# Fitting a Helical Minibinder to a MarR Family Regulator

How can a small protein cover an oily patch while also satisfying the polar groups around its rim? That is the problem posed by our target, a DNA-binding MarR family transcriptional regulator from Actinomycetes. Its site combines the nonpolar A44, I47, L49, A58, F59, P61 and F62 with the polar Q40, H43, Q46 and N109 and the acidic E54, E105 and D113.

All structures and effects described here come from computational prediction and may not reflect real binding.

Target sequence: MLQKNTTKRIGYWLLHLHQQFDAATGALLHEQRLTRRDWQILHALQIGLGSVAELDAAFAPFLVADGARTYQPIVDDFTARGWVESAGAALRLTAAGEAAHERAEALVNAHADDSLRGITEEEFLAANAVLAKISANIDTD

Starting binder, 75 residues: MSKKAKKFKKTMKKLIEIFEEEAKKNGNEALLKLAKKIYKKAMKKLKTANDDEEAKIIEKARRDMLFILFLFFGS

Co-folded model of the target and the binder:
């Protein structure tokens, strides 16, 4: 068994990396006064979701974990910051909201790129392929 | 169309097919519509893109599509 002779099992690394990405994203976005979920909602608006109803549907699996029934409070915060404006239920980013999105996106993308420093594309794709195969094996059980 | 753009088109079409299947089973028409919009916008921009613009357009669309993948399957 491949994991039999290793210091750490794959499950350790999966949990550890998830926690590391979560903490790093939270820390780098803290200066922008954004949580990770705040960033995700801002990004969803920028790429084209246009209402709280659409946001709640798109993020429905995460509402319970966040202790929320809706993401209206996050949209209200963005509106108070001058980042979002509404016409009835329709939402759009203002110029300030687009600028805020661009700044946060640059930080997130730079961190993602830095985390892969010294890792070849071939290595990265091979790792993802192995994880996908393991996932497929588990699904057939 | 460049080799890079052809590979991108093929990959995005496969992802959209996966999203169509998931939306059919478990709903979330808004995410499917968004994925299709991202693809259409990227393909439109690629028509007039130089090489530097092409790389940026493809990278942004890939990141946005991975974000949608996370929303569909990341819970």

The binder meets the site mainly through its second and third helices. Each step mutates the best design so far, which we call the parent. Mutations always belong to the binder.

## 1. F67T and F70H

Is the F67T, F70H variant predicted to outperform the parent at binding?

Result: No, it underperforms badly. In the parent, F67 on helix 3 lies against the target's Q40, H43, A44 and I47, while F70 rests on target F62. The variant has no reliable bound structure. Threonine is much smaller than phenylalanine and histidine more polar, so lost nonpolar packing is a plausible cause, though we cannot divide the blame.

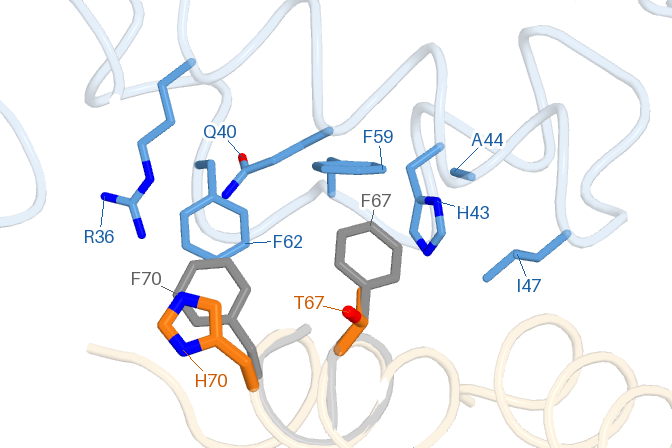
F67T and F70H laid onto the parent's pose near target Q40, H43, I47 and F62, with old side chains gray, new ones orange and target residues blue. In every panel, a dashed line is a polar contact in that particular model; the text follows the consensus of the predictions, so the two can differ.

## 2. N28Y, L34S and S75E

Is the N28Y, L34S, S75E variant going to bind the target worse?

Result: Yes, far worse, in the model. Binder N28, in a loop, gives up its hydrogen bond to the backbone of target A57. On helix 2, L34 covers the target's I47, G48 and L49, which serine only grazes. The terminal S75 rests on target P61 and F62, whereas glutamate finds no lasting partner. Three contacts fade together, and new packing by binder L31 and I68 apparently cannot compensate.

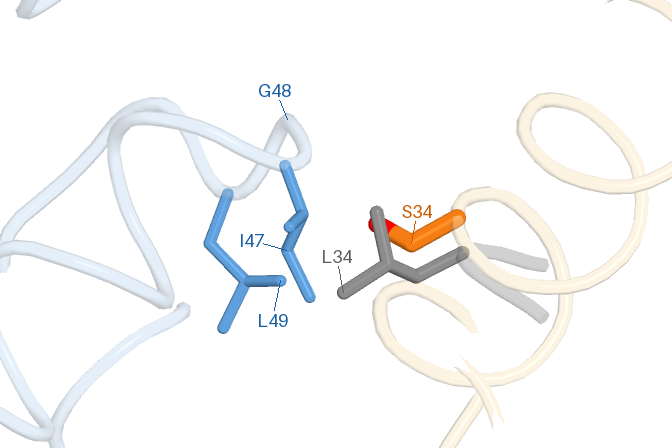
L34S beside target I47, G48 and L49.

## 3. R63Q and G74W

How would R63Q with G74W change the binder's engagement with the target?

Result: Predicted engagement weakens greatly. R63 on helix 3 lies along target N109, hydrogen-bonds to it and forms a salt bridge with target D113. G74, in the tail, just brushes target F62. Glutamine lacks arginine's charge and reach, and tryptophan adds bulk where there was no side chain. Either could explain why the model cannot place this variant with confidence.

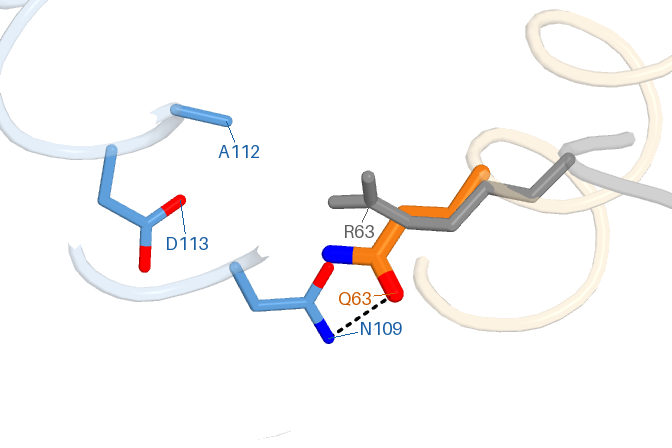
R63Q beside target N109, A112 and D113.

## 4. L34V, F67Y and L71F

Would you expect L34V, F67Y and L71F to loosen the binder's hold?

Result: Yes, the computed hold is much looser. These substitutions look conservative, but all alter packing residues, including L71 on helix 3, which meets target F59. Valine shortens one side chain while tyrosine and phenylalanine enlarge the others. No dependable pose emerges, which suggests that shape matters here as well as oiliness.

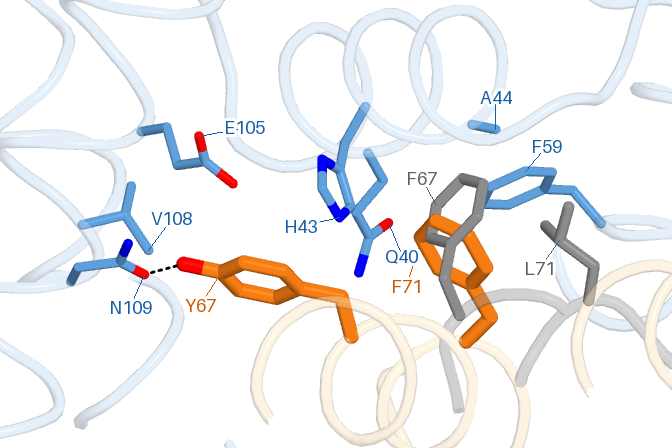
F67Y and L71F near target Q40, H43, A44 and F59.

## 5. L34Y

Does the L34Y variant outperform the parent in predicted binding?

Result: No, it underperforms. Tyrosine still packs against target G48 and L49, and it adds hydrogen bonds to the target's G48 backbone and E54. However, leucine's contact with target I47 disappears. Exposed hydrogen bonds must compete with water, so they may be poor payment for a well-fitted aliphatic side chain.

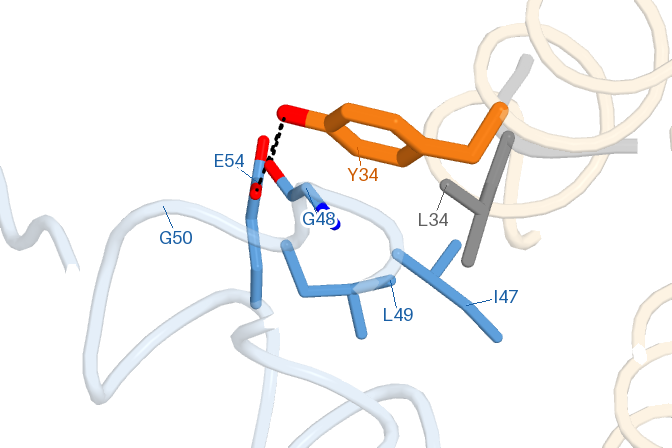
L34Y near target I47, G48, L49 and E54.

## 6. N28V and R63N

Will the N28V, R63N variant bind worse?

Result: Yes, it is predicted to be worse. Valine replaces the hydrogen bond to target A57 with simple packing. Asparagine at binder position 63 scarcely reaches target N109 and cannot keep the salt bridge to D113. Both variants lacking R63 have now lost ground, which points to the arginine, although each carries a second mutation.

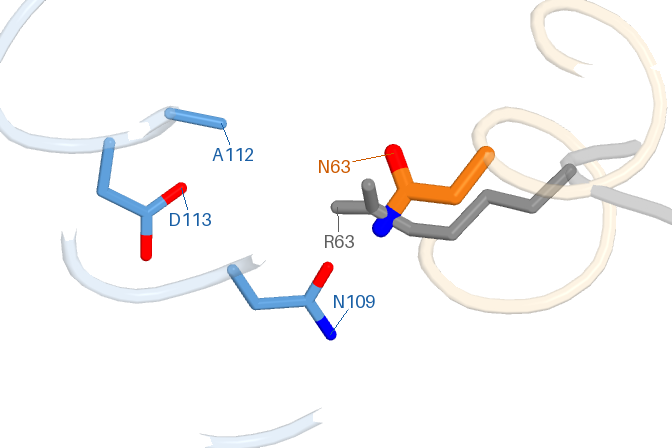
R63N beside target N109, A112 and D113.

## 7. F67M

What would F67M do to engagement with the target?

Result: It sharply weakens modelled engagement, leaving no trustworthy pose. This time the effect belongs to one mutation. Methionine is hydrophobic, but its flexible chain probably cannot stand in for a flat ring spread across the target's Q40, H43, A44 and I47. Losing F67 may also have been enough to sink steps 1 and 4.

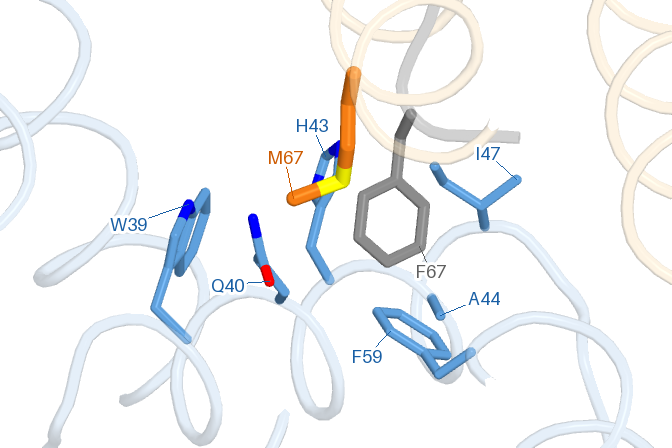
F67M near target Q40, H43, A44, I47 and F59.

## 8. S75K

Should we expect S75K to loosen the hold?

Result: No, it tightens the predicted hold. Serine packs against target P61 and F62, while lysine merely skims P61, so the contacts do not explain the gain. A positive charge near a helix's C-terminal end can stabilize it, but that is conjecture here. S75K is carried forward into the new parent.

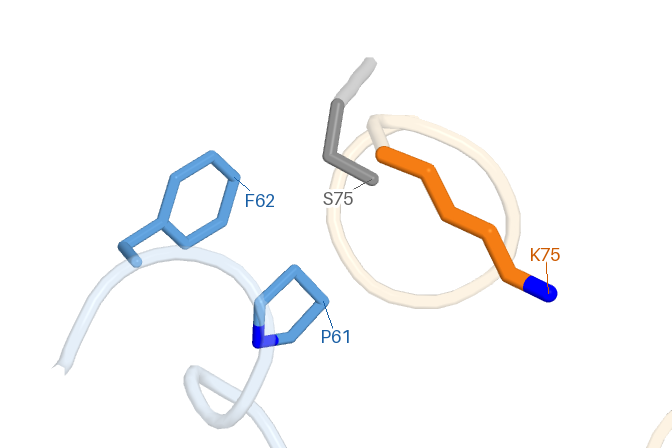
S75K beside target P61 and F62.

## 9. K41R

Is the K41R variant expected to outperform its parent?

Result: No, they perform alike. K41 on helix 2 has no regular partner on the target, whereas the longer arginine donates a hydrogen bond to the backbone of target I47. That bond alone brings no clear advantage, and the parent keeps its lysine.

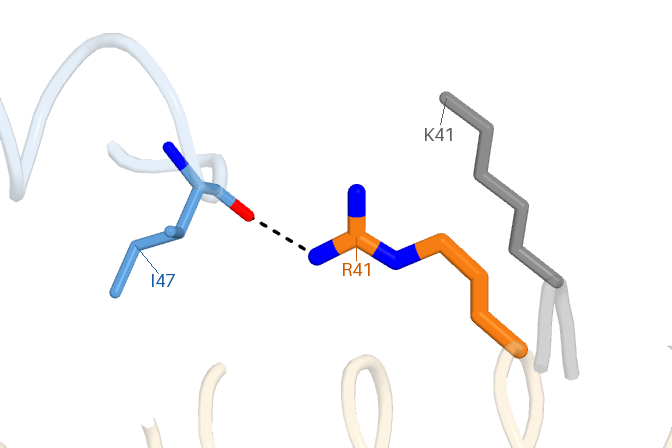
K41R beside target I47.

## 10. K75W

Is the K75W variant going to bind worse?

Result: Yes, the prediction is worse. Lysine's light touch on target P61 gives way to equally light touches on target R36 and S135. The large ring finds no snug nonpolar seat, and its different neighbors suggest a shifted pose. K75 stays.

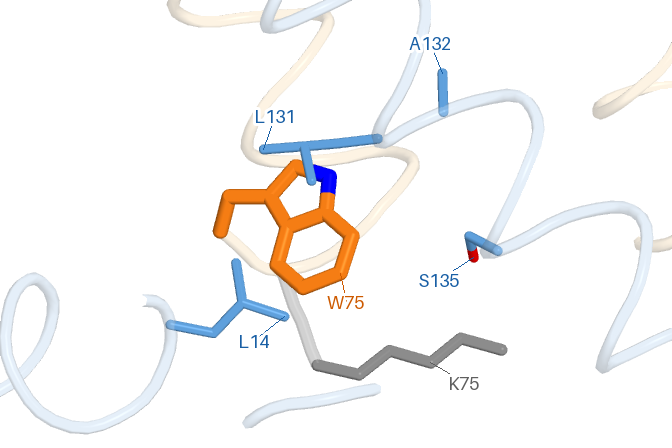
K75W, with the old binder laid onto the new pose, near target L14, L131, A132 and S135.

## 11. F70Y

How would F70Y alter engagement?

Result: It leaves computed engagement essentially unchanged. In this parent, F70 touches target Q40 and F62, and tyrosine keeps only the F62 contact. The added hydroxyl seems to be tolerated without being useful, so phenylalanine remains.

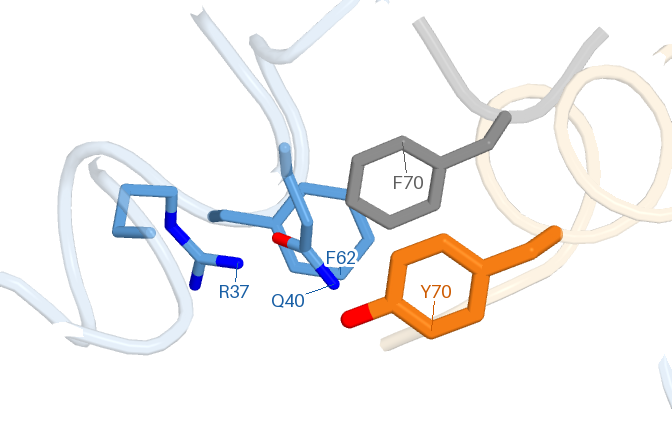
F70Y near target R37, Q40 and F62.

## 12. A30S

Would A30S loosen the binder's grip?

Result: No, the predicted grip is about the same. A30 on helix 2 sits against target E54. Serine touches that residue more lightly and makes no hydrogen bond to it. The alanine contact may be too small for its weakening to matter, and the mutation is not kept.

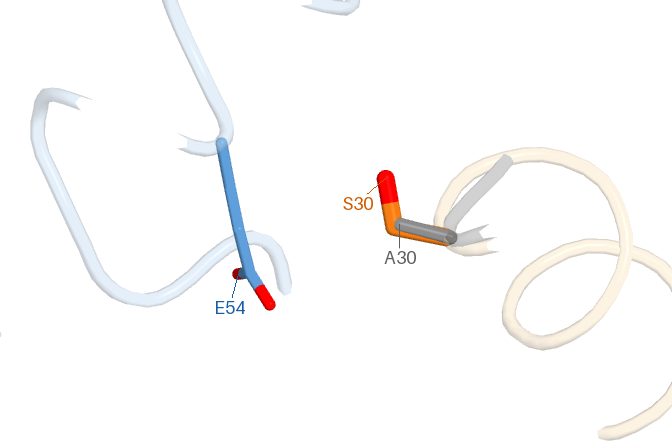
A30S beside target E54, with the old binder laid onto the new pose.

## 13. A30V and G74A

Does the A30V, G74A variant outperform the parent?

Result: Yes, it is predicted to bind better. Valine extends binder position 30 from target E54 onto L49 and A57. Alanine turns glycine's glancing approach into packing on target F62, and binder K60 gains a hydrogen bond to target Q46. Small nonpolar additions plausibly fill gaps at the edges of the interface, though neither can take sole credit. Both are carried forward.

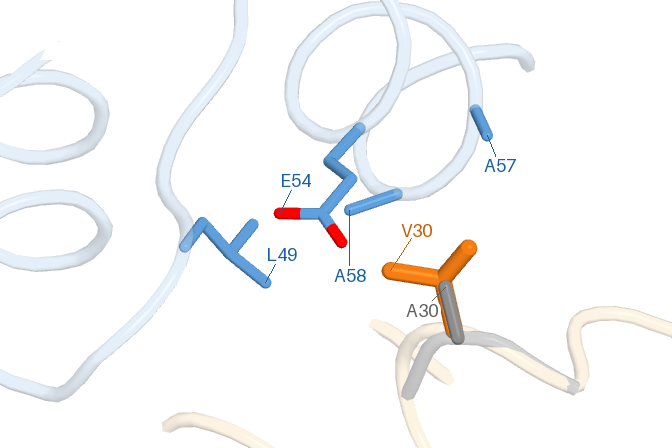
A30V near target L49, E54, A57 and A58, with the old binder laid onto the new pose.

## 14. N26H

Will the N26H variant bind the target worse?

Result: No, about equally, by prediction. Position 26 lies on helix 1, and neither asparagine nor histidine keeps a contact with the target. A polar swap outside the interface has little to act on, and the parent stands.

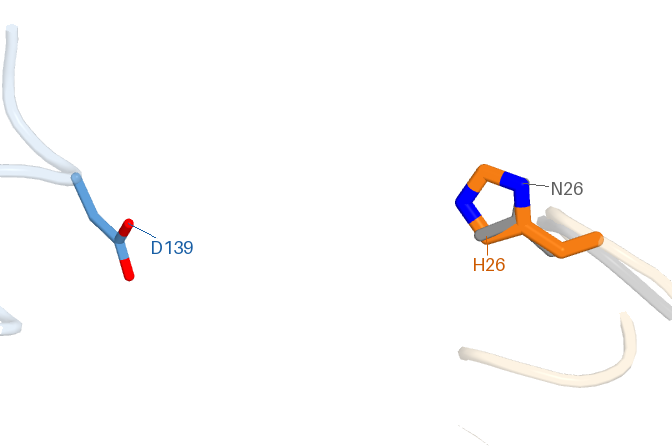
N26H shown with target D139.

## 15. N28K, K41R and I68V

How would N28K, K41R and I68V together change engagement?

Result: They strengthen predicted engagement. By now binder N28 only grazes target A57 and A58, and lysine grazes P61 instead. R41 again hydrogen-bonds to the backbone of target I47. On helix 3, V68 lightly touches I47, where isoleucine had no steady contact.

Elsewhere, binder V30 gains target A58 and binder A74 gains target P61, while binder I38 leaves I47. Since K41R alone made no clear difference in an earlier parent, the benefit may come from the other mutations or from a collective settling of the interface. All three are carried forward.

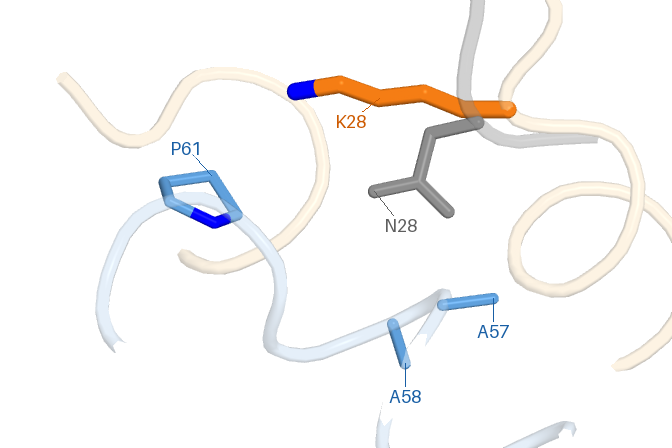
N28K near target A57, A58 and P61.

## 16. E59K, F70D and F72M

Would you expect E59K, F70D and F72M to loosen the hold?

Result: No, the modelled hold is roughly unchanged. On helix 3, E59 sits near the like-charged target D113, and lysine converts that pairing into a salt bridge. D70 gives up the packing on target F62, and position 72 stays out of contact.

Meanwhile, binder L71 picks up F62, V30 trades target A58 for L49, and R63 loses its hydrogen bond to target N109. Gains and losses may cancel, but F70 appears dispensable in this setting. None of the three is kept.

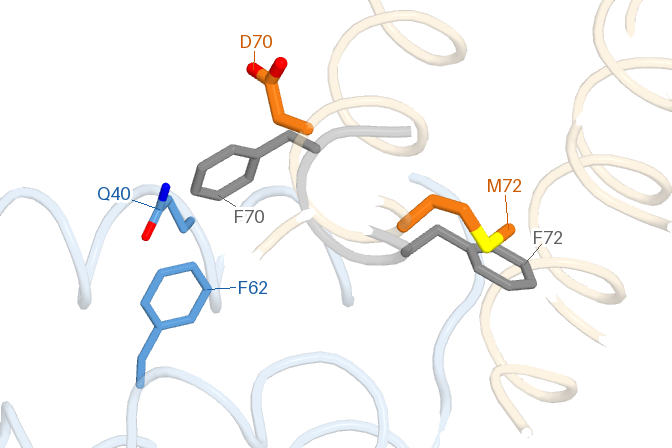
F70D and F72M near target Q40 and F62.

## 17. K33N and E59K

Is the K33N, E59K variant predicted to outperform the parent?

Result: No, they perform alike. Position 33 on helix 2 makes no lasting target contact with either side chain. K59 again pairs with target D113, and binder R63 again loses its hydrogen bond to target N109. Two positive neighbors may be competing around one carboxylate, so that the new bridge costs an existing bond. The parent is retained.

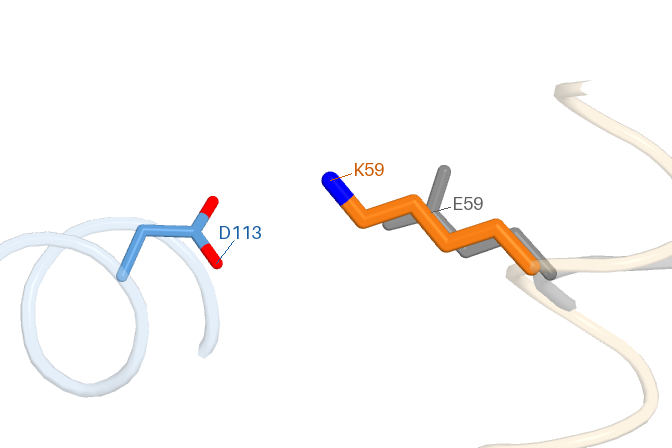
E59K beside target D113.

## What does this target want from a binder?

The best design is the one from step 15, carrying N28K, A30V, K41R, I68V, G74A and S75K. Its interface is modelled with confidence, and its predicted binding is far better than that of the start.

Final binder: MSKKAKKFKKTMKKLIEIFEEEAKKNGKEVLLKLAKKIYKRAMKKLKTANDDEEAKIIEKARRDMLFVLFLFFAK

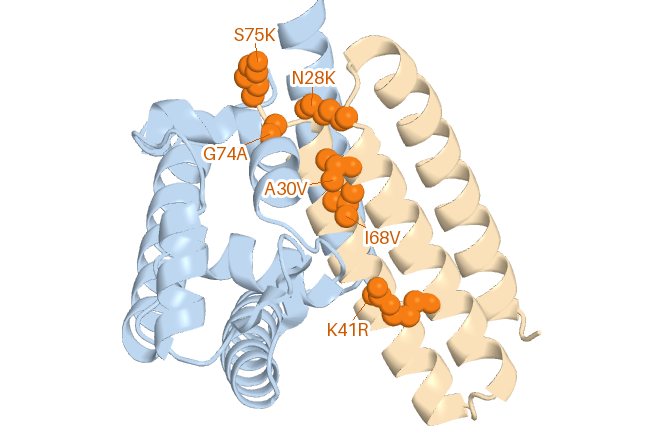
The final complex, with the target pale blue, the binder pale orange and side chains that differ from the start as orange spheres.

The predictions favor a nonpolar center of the right shape. Binder F67 spans the target's Q40, H43, A44, I47 and F59, and every variant that replaces it does far worse. Binder L34 suits target I47, G48 and L49, with binder L31 on target A58 and binder L71 on target F59 alongside. At the edges, the predictions favor modest nonpolar growth, with V30 and A74 as a pair. Position 70 is more forgiving.

Around the rim, the favored design keeps long, positive side chains. Binder R63 meets target N109 and D113, binder K60 meets target Q46 and E105, and binder K37 and R41 reach the target backbone at G48 and I47. Binder D64 adds a hydrogen bond to target H43. Of these, R63 has the most support, though it is never changed alone. Lysine is preferred at the binder's final position, for reasons the contacts leave open.

The predictions argue against replacing F67 or L34, shortening R63, or putting tryptophan in the tail. They also caution that an extra hydrogen bond or salt bridge need not help, especially when it comes at the expense of an existing contact.